# Nanobody design against a bacterial HEPN domain protein

The target is a bacterial HEPN domain protein.

Target sequence: MADIKLVKEWFQYASNDLIIAQHAINDVYPKLLEIACYHCQQSAEKSLKGYLFFKDIEPPKKHDLRLLNSLCLELDKAFEVIRPYCADLTGYGVLTRYPNELDVDEAITKSVLDKAKQVYDFCLMKVSIVEIEMAEKENE

Starting nanobody, numbered sequentially along the chain: EVQLVESGGGQVETGGSLRLSCQASGSNHFDAGWAWFRQRPGKEREFVATIMDAVKYQTYGSSVKGRFTISRDNAKSTVYLQMNSLKPEDTAVYYCYALGLFFNSWGQGTQVTVSS

This is the structural model for those sequences.
Amino acid sequence: MADIKLVKEWFQYASNDLIIAQHAINDVYPKLLEIACYHCQQSAEKSLKGYLFFKDIEPPKKHDLRLLNSLCLELDKAFEVIRPYCADLTGYGVLTRYPNELDVDEAITKSVLDKAKQVYDFCLMKVSIVEIEMAEKENE
Amino acid sequence: EVQLVESGGGQVETGGSLRLSCQASGSNHFDAGWAWFRQRPGKEREFVATIMDAVKYQTYGSSVKGRFTISRDNAKSTVYLQMNSLKPEDTAVYYCYALGLFFNSWGQGTQVTVSS
């Protein structure tokens, strides 16, 4: 049984990560590009876990977005469309021990942010379609 | 705030076609997710179609698959629903829905009436 309040918390935290990533690119000087990429990965992770939780599946305590996406694929083949984004994002889930080890520039970081937004939007739309229909029935 | 304005509803005979439009204003989120829902007389609101263009994804409710097509025009911030082979069962108020990082919004609805 999905706890819709907890599902909403997963997506709220995922959106907070995207907000932080945007600010790290646009509003912090010097720009914190590696940290922005980390938060992009965190947003995608939380979005996938939020979907799994909505489907009554305990999300594994893993940061591997390929694994999380594969679990979502078992429930809905449409998750194939975000598989390339999950593959591209998953490596940012570990902050490096040394400055600039990740070797990102502003253009790369903005692309990473766009991919994370697409994962977030996809997962949330999948939840929202079902939630909207369920809310209508419960108001009976 | 994102405002959604639907148009293109009306009356049509069985077997006919209509094209609904939904134009967004006050938003710069072209990569938002878009959907159409409908509410048939005496029924709950139900999913019709969704498009998430940035991931090249679109899907349809089973009752409209093969007859309806969702599409978008990024330059006009507009989403379309092409409805072909209309049936009396398609009579409903059709609602546009948009979802993005900082918003979710519903249109006001547009009436589609399919006569026998």

Every structure here is modelled, and every binding outcome is a prediction from that model rather than a measurement.

1. The first round applies D53->R, L101->G and N104->K to the starting binder. In CDR3, L101 rests against target S15, L18 and Y120, while D53 (CDR2) and N104 (CDR3) have no stable partner. Benchmarked against the running best, the variant ranks lower for predicted binding and is dropped. R53 forms a salt bridge with target D114 and meets Q118, but G101 and K104 make no lasting contact. Losing the leucine may outweigh the new charge pair, though this round does not separate the mutations.

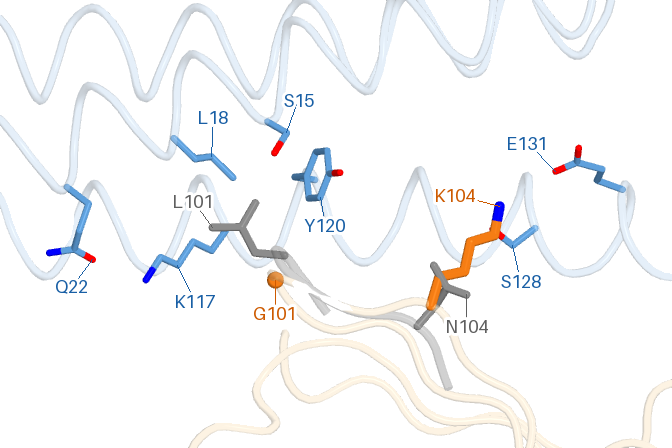
L101->G and N104->K with target S15, L18, Y120 and S128, showing old side chains in gray, new ones in orange and target residues in blue. The close-ups each come from a single predicted structure, whose polar contacts are dashed; a bond that most other predictions lack is treated as absent in the text.

2. Y97->R, L99->R and L101->D all fall in CDR3. Y97 lies against target M125 and I132, L99 against L124 and M125, and L101 against S15, L18 and Y120. Predicted binding with these mutations worsens sharply, and the starting design stays. The model cannot place the variant reliably. A likely cause is that charged groups, which are costly to remove from water, replace side chains covering a largely nonpolar surface.

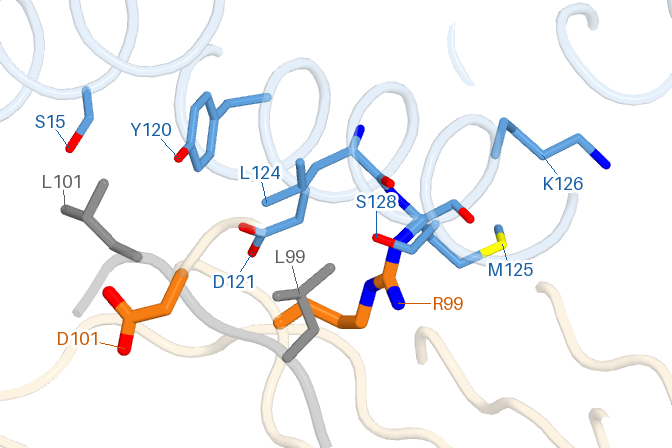
L99->R and L101->D with target S15, Y120, L124 and M125.

3. This round combines M52->G and A54->G in CDR2 with G100->K in CDR3. M52 contacts target D121, F122 and M125; A54 meets target Q118 and has a backbone hydrogen bond with Y85; G100 grazes target D121. The computed binding call is a large loss, and none is kept. No dependable pose emerges. The glycines plausibly remove packing and loosen CDR2, while lysine may need more room than position 100 offers.

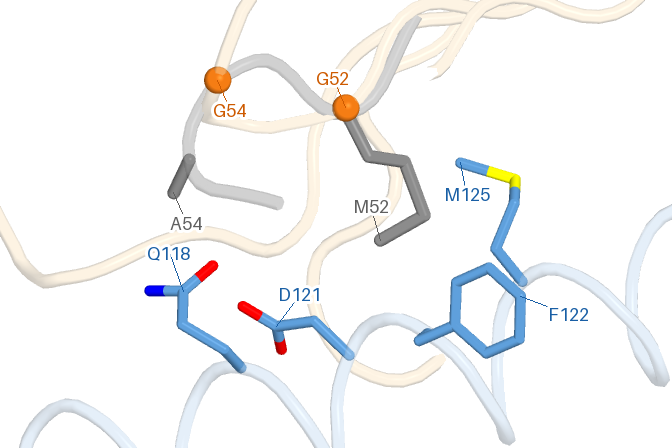
M52->G and A54->G, overlaid on the earlier design's pose, with target Q118, D121, F122 and M125.

4. The mutations are D31->E, L99->Y and F102->I. In CDR1, D31 sits near the similarly charged target D114. In CDR3, L99 touches target L124 and M125, and F102 touches target I19. The predicted binding verdict is a decline, so the set is dropped. E31 only brushes target K117 and D121, and Y99 keeps target M125 but trades L124 for S128 and I129. I102 has no stable contact, and binder L101 loses target L18. Although binder Y57 gains target M125, the poorer fit of the CDR3 tip may matter more.

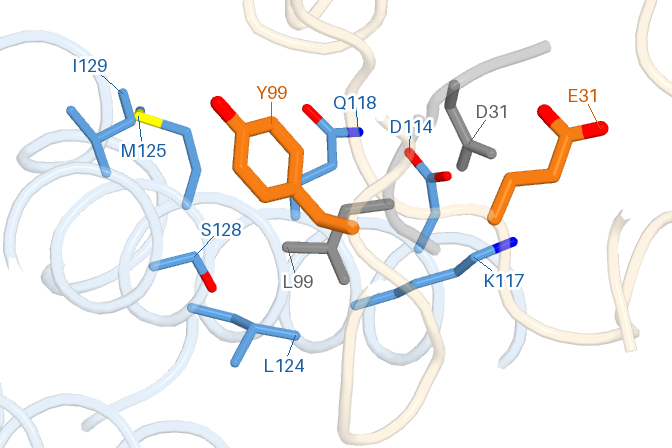
L99->Y and D31->E with target D114, K117, L124, M125, S128 and I129.

5. D31->T comes with the CDR2 mutations V55->L and Y57->W. D31 is near target D114, and V55 sits on target V81, Y85 and Q118. Y57 lies against target A78, V81, F122 and K126, hydrogen bonding to the lysine. Benchmarked against the running best, the variant ranks far lower for predicted binding and is discarded. Its placement is too uncertain to read contacts from. Both CDR2 side chains grow and may crowd a site that the originals already fill.

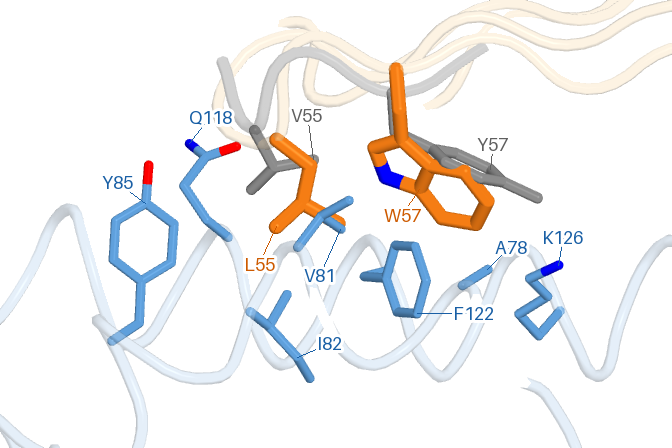
Y57->W and V55->L, overlaid on the earlier design's pose, with target V81, Y85, F122 and K126.

6. This round makes G33->A, D53->R and L99->Q. G33 in CDR1 grazes target M125, D53 has no stable partner, and L99 contacts target L124 and M125. Predicted binding with these mutations improves, and all three enter the running best. A33 still only grazes the methionine, while R53 forms a salt bridge with target D114. Q99 retains the leucine's contacts and adds hydrogen bonds to target S128 and the backbone of D121. These polar links plausibly outweigh what is lost: binder T50 on target I129, binder M52 on target D121, and binder A54's backbone bond with target Y85. No single mutation can take the credit.

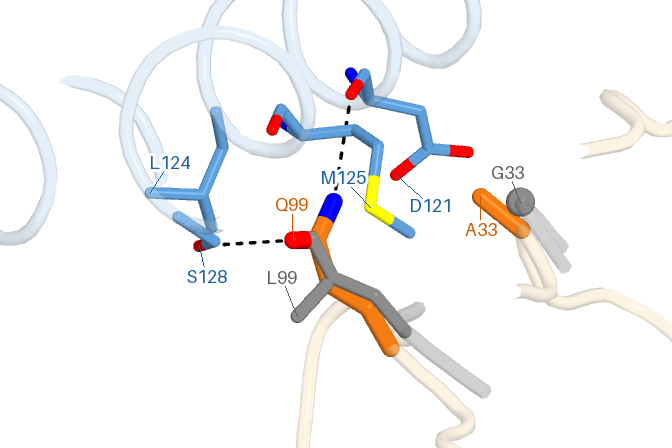
L99->Q and G33->A with target D121, L124, M125 and S128.

7. Y57->L is made alone. In the running best, this tyrosine contacts target A78, V81 and F122 and hydrogen bonds to K126. The computed binding call is a loss, so tyrosine stays. L57 still reaches target V81 and F122 but gives up A78 and the bond to K126. Hydrophobic character alone seems insufficient at a site that uses tyrosine's reach and hydrogen bonding.

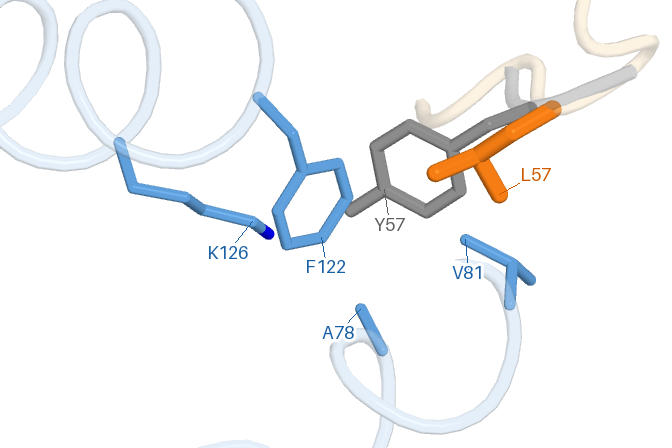
Y57->L with target A78, V81, F122 and K126.

8. V55->G changes a CDR2 residue that sits on target V81 and Y85 and has a backbone hydrogen bond with Q118. The verdict on modelled binding is that it worsens, and valine is retained. G55 makes no lasting contact, and the surroundings rearrange. Binder R53 trades its salt bridge with target D114 for contact with K117, and binder Y57 loses target A78. Binder D31 pairs with target K117 and binder A33 meets target D121, apparently without compensating. The valine probably helps seat the whole loop.

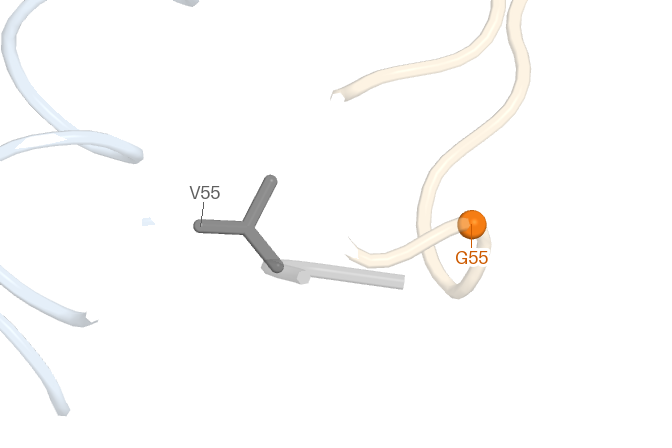
V55->G, with the old binder overlaid on the new pose and no target residue near enough to draw.

9. K56->I, L101->G and N104->K are tried together. K56 in CDR2 and N104 have no stable partners, whereas L101 contacts target S15, L18 and Y120. Benchmarked against the running best, the variant ranks lower for predicted binding and is set aside. I56 finds no partner, K104 skims target S128, and G101 has only a backbone hydrogen bond with target S15. The missing leucine packing is the likeliest cost.

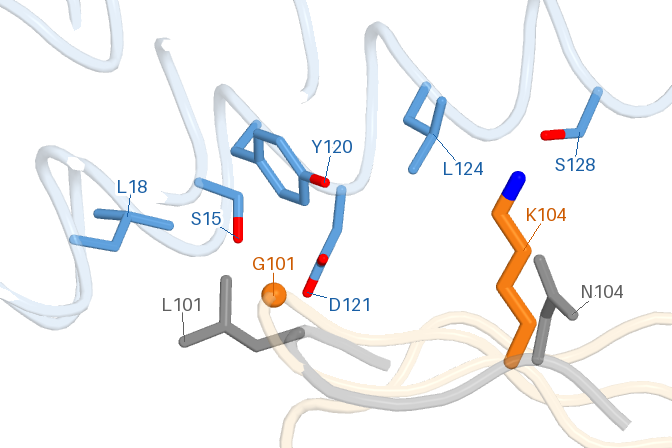
L101->G and N104->K with target S15, L18, Y120 and S128.

10. M52->R replaces the CDR2 methionine lying against target F122 and M125. Predicted binding with this mutation worsens greatly, and methionine stays. The model finds no convincing arrangement for the complex. Arginine is also long and flexible, but its bulky, charged tip probably cannot settle against these nonpolar residues.

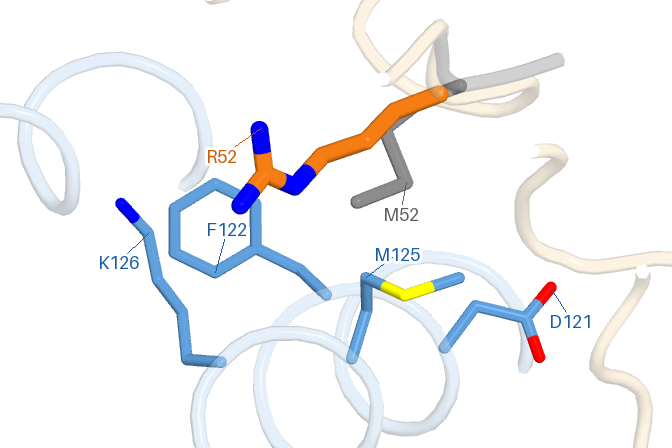
M52->R, overlaid on the earlier design's pose, with target D121, F122, M125 and K126.

11. W34->V changes a CDR1 residue in only glancing contact with target M125. The computed binding call is a gain, and V34 joins the running best. Valine touches that methionine just as lightly, while binder T50 regains its contact with target I129. The contacts at position 34 do not explain the result, though a smaller side chain may let neighbouring residues settle better.

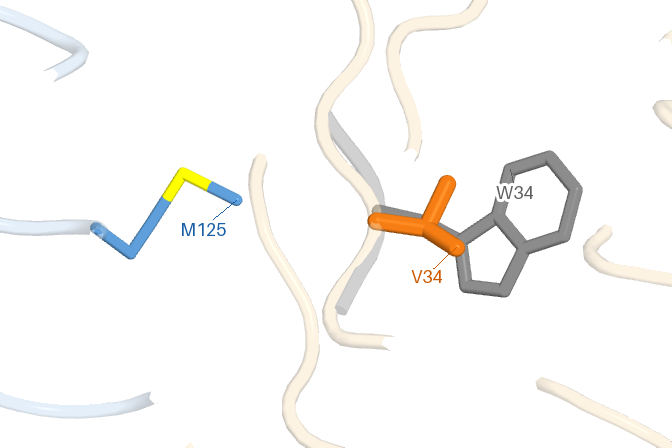
W34->V with target M125.

12. This round combines K56->I, Y57->L and L101->G. K56 now grazes target V81, and L101 contacts target S15, L18 and I19. Y57 lies against target A78, V81, F122 and K126, with its hydrogen bond to the lysine. The predicted binding verdict is a steep decline, and nothing is carried forward. I56 has no stable contact, L57 keeps only target V81, and G101 makes a backbone hydrogen bond with target Y120. Binder F102 gains target Q12, but binder V55 loses target V81 and Y85, and binder T50 loses target I129. Trimming CDR2 and CDR3 together may leave neither able to steady the other.

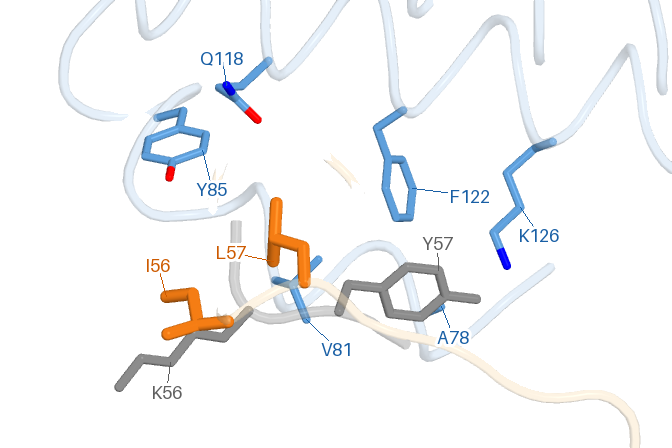
Y57->L and K56->I with target A78, V81, Y85, F122 and K126.

13. The mutations are D31->L, Y57->N and L101->M. In the running best, D31 forms a salt bridge with target K117, Y57 spans target A78, V81, F122 and K126, and L101 covers target S15, L18 and I19. Benchmarked against that design, the variant ranks far lower for predicted binding and is dropped. There is no trustworthy pose to inspect. Removing both an aromatic ring and a charge pair could account for the result, leaving the effect of M101 unknown.

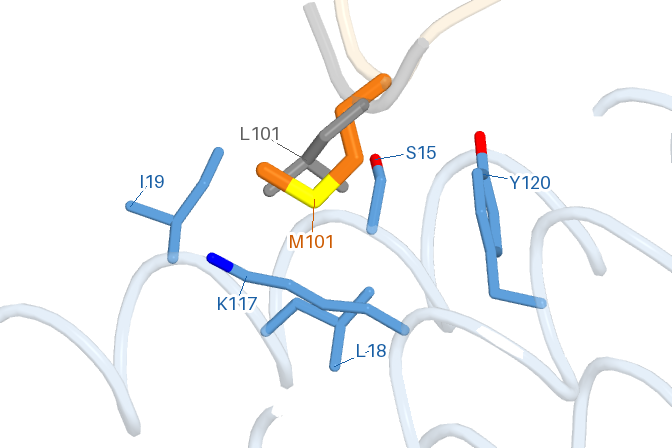
L101->M with target S15, L18, I19 and Y120.

14. Y97->D alters the start of CDR3, where tyrosine rests on target M125 and I132. Modelled binding with this mutation worsens markedly, so tyrosine is kept. D97 has no stable partner, and the binder shifts. In its framework, F37 loses target I129 and E44 loses target E136 and K137. Binder F47 gains target I132, while binder E46 comes up against the similarly charged target E136. A short, charged side chain seems unable to replace the ring that holds this nonpolar patch in register.

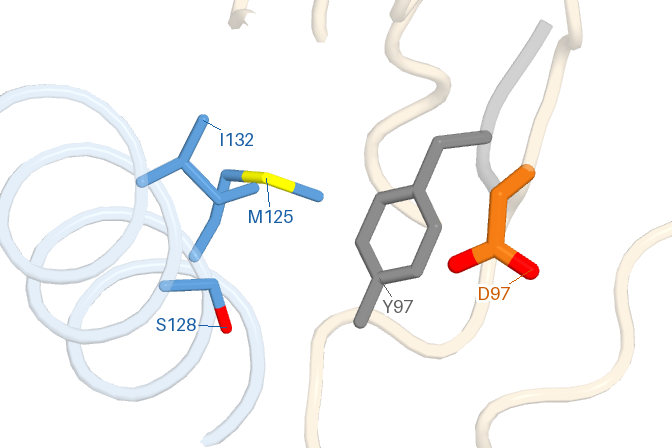
Y97->D with target M125, S128 and I132.

15. L101->G is made alone, at the leucine that covers target S15, L18 and I19. The computed binding call is a loss, and leucine remains. G101 offers only a backbone hydrogen bond with target S15, apparently too little to replace the side chain's packing. This isolates a cost that probably also contributes in rounds 1, 9 and 12.

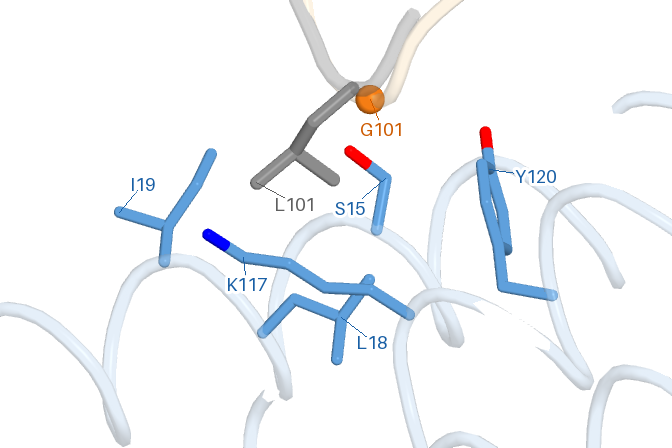
L101->G with target S15, L18, I19 and Y120.

16. A54->T and Y57->L come with F103->E in CDR3. A54 meets target Q118 through packing and a backbone hydrogen bond, Y57 spans target A78, V81, F122 and K126, and F103 has no stable partner. The verdict on predicted binding is that it is much worse, and the set is discarded. T54 contacts target D114 and Q118, hydrogen bonding to the latter. L57 moves to target V81, Y85 and Q118, with a backbone bond to that glutamine, and E103 stays unengaged. Binder R53 switches its salt bridge from target D114 to D121, and binder Q99 gains a bond to the backbone of target M125. Binder V55 and L101 lose target Y85 and S15, respectively. CDR2 appears to slip, and the new bonds seem not to repay the loss of the tyrosine's contacts.

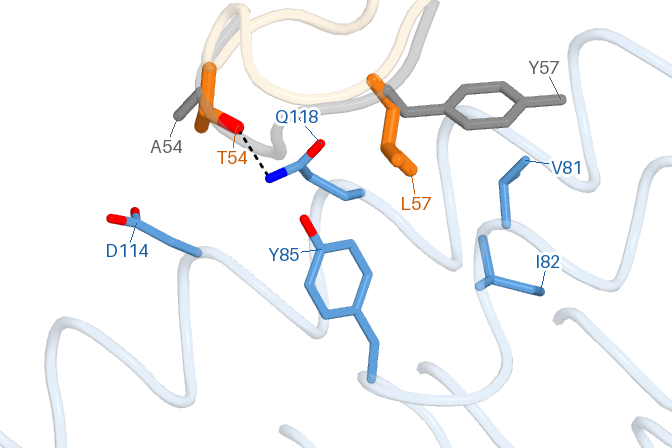
Y57->L and A54->T, with the old binder overlaid on the new pose, beside target V81, Y85, D114 and Q118.

17. F102->M changes the CDR3 residue resting on target I19. Benchmarked against the running best, the variant ranks about equally for predicted binding, and phenylalanine stays. M102 reaches the same isoleucine, which suggests that a ring is not required. The shorter, branched I102 of round 4 misses this contact, so reach may matter, although other mutations accompany it there.

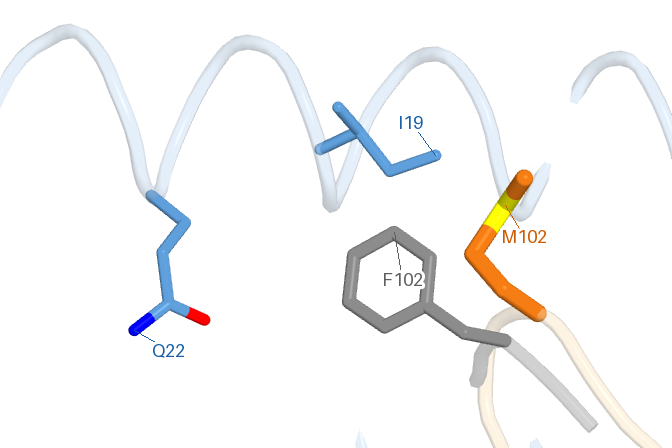
F102->M with target I19 and Q22.

18. V34->M, M52->G and L101->G change one residue in each CDR. V34 grazes target M125, M52 contacts target F122 and M125, and L101 covers target S15, L18 and I19. Predicted binding with these mutations worsens sharply, and they are not kept. The model gives no reliable placement. The glycines probably strip packing from two separate patches, and the effect of M34 cannot be separated from theirs.

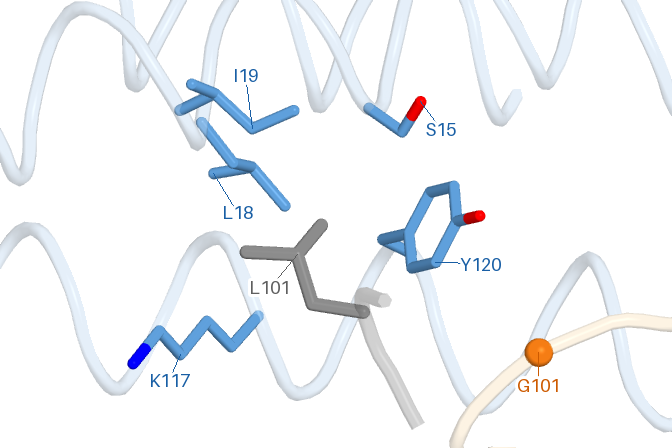
L101->G, overlaid on the earlier design's pose, with target S15, L18, I19 and Y120.

The best design overall comes from round 11 and carries G33->A, W34->V, D53->R and L99->Q. It ranks far above the start for predicted binding, and its interface is modelled with confidence.

Final sequence: EVQLVESGGGQVETGGSLRLSCQASGSNHFDAAVAWFRQRPGKEREFVATIMRAVKYQTYGSSVKGRFTISRDNAKSTVYLQMNSLKPEDTAVYYCYAQGLFFNSWGQGTQVTVSS

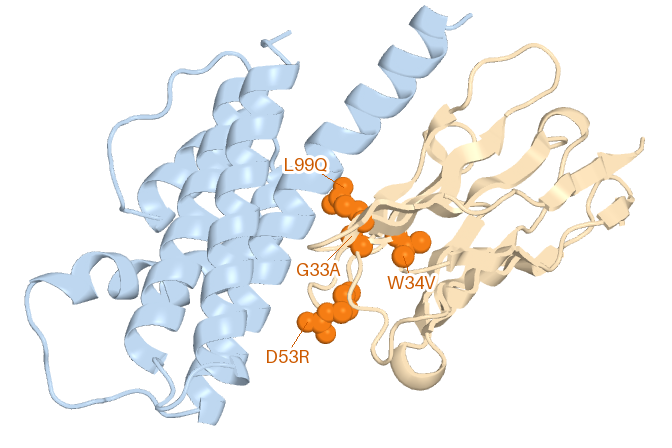
The whole final complex, with the target in pale blue, the binder in pale orange and the side chains that differ from the start as orange spheres.

The predictions favor a binder that covers the target's helical stripe of F122, M125, I129 and I132 with nonpolar and aromatic side chains. Binder M52 and Y97 are central, supported by A35, T50 and framework F37, F47 and W106. In CDR2, the models prefer valine at 55 against target V81 and Y85, and tyrosine at 57 to span A78, V81 and F122 while hydrogen bonding to K126. In CDR3, they prefer leucine at 101 against target S15, L18 and I19, and accept phenylalanine or methionine at 102.

Polar side chains appear to suit positions with a partner in reach: binder D31 with target K117, binder R53 with target D114, and the neutral binder Q99 with target S128 and the D121 backbone. The evidence for R53 and Q99 is shared with A33, whereas valine at 34 outranks tryptophan on its own. The predictions argue against arginine at 52, aspartate at 97 and, by inference, other charges over the nonpolar stripe. They also disfavor glycine at 55 or 101, and every tested design that gives up the tyrosine at 57.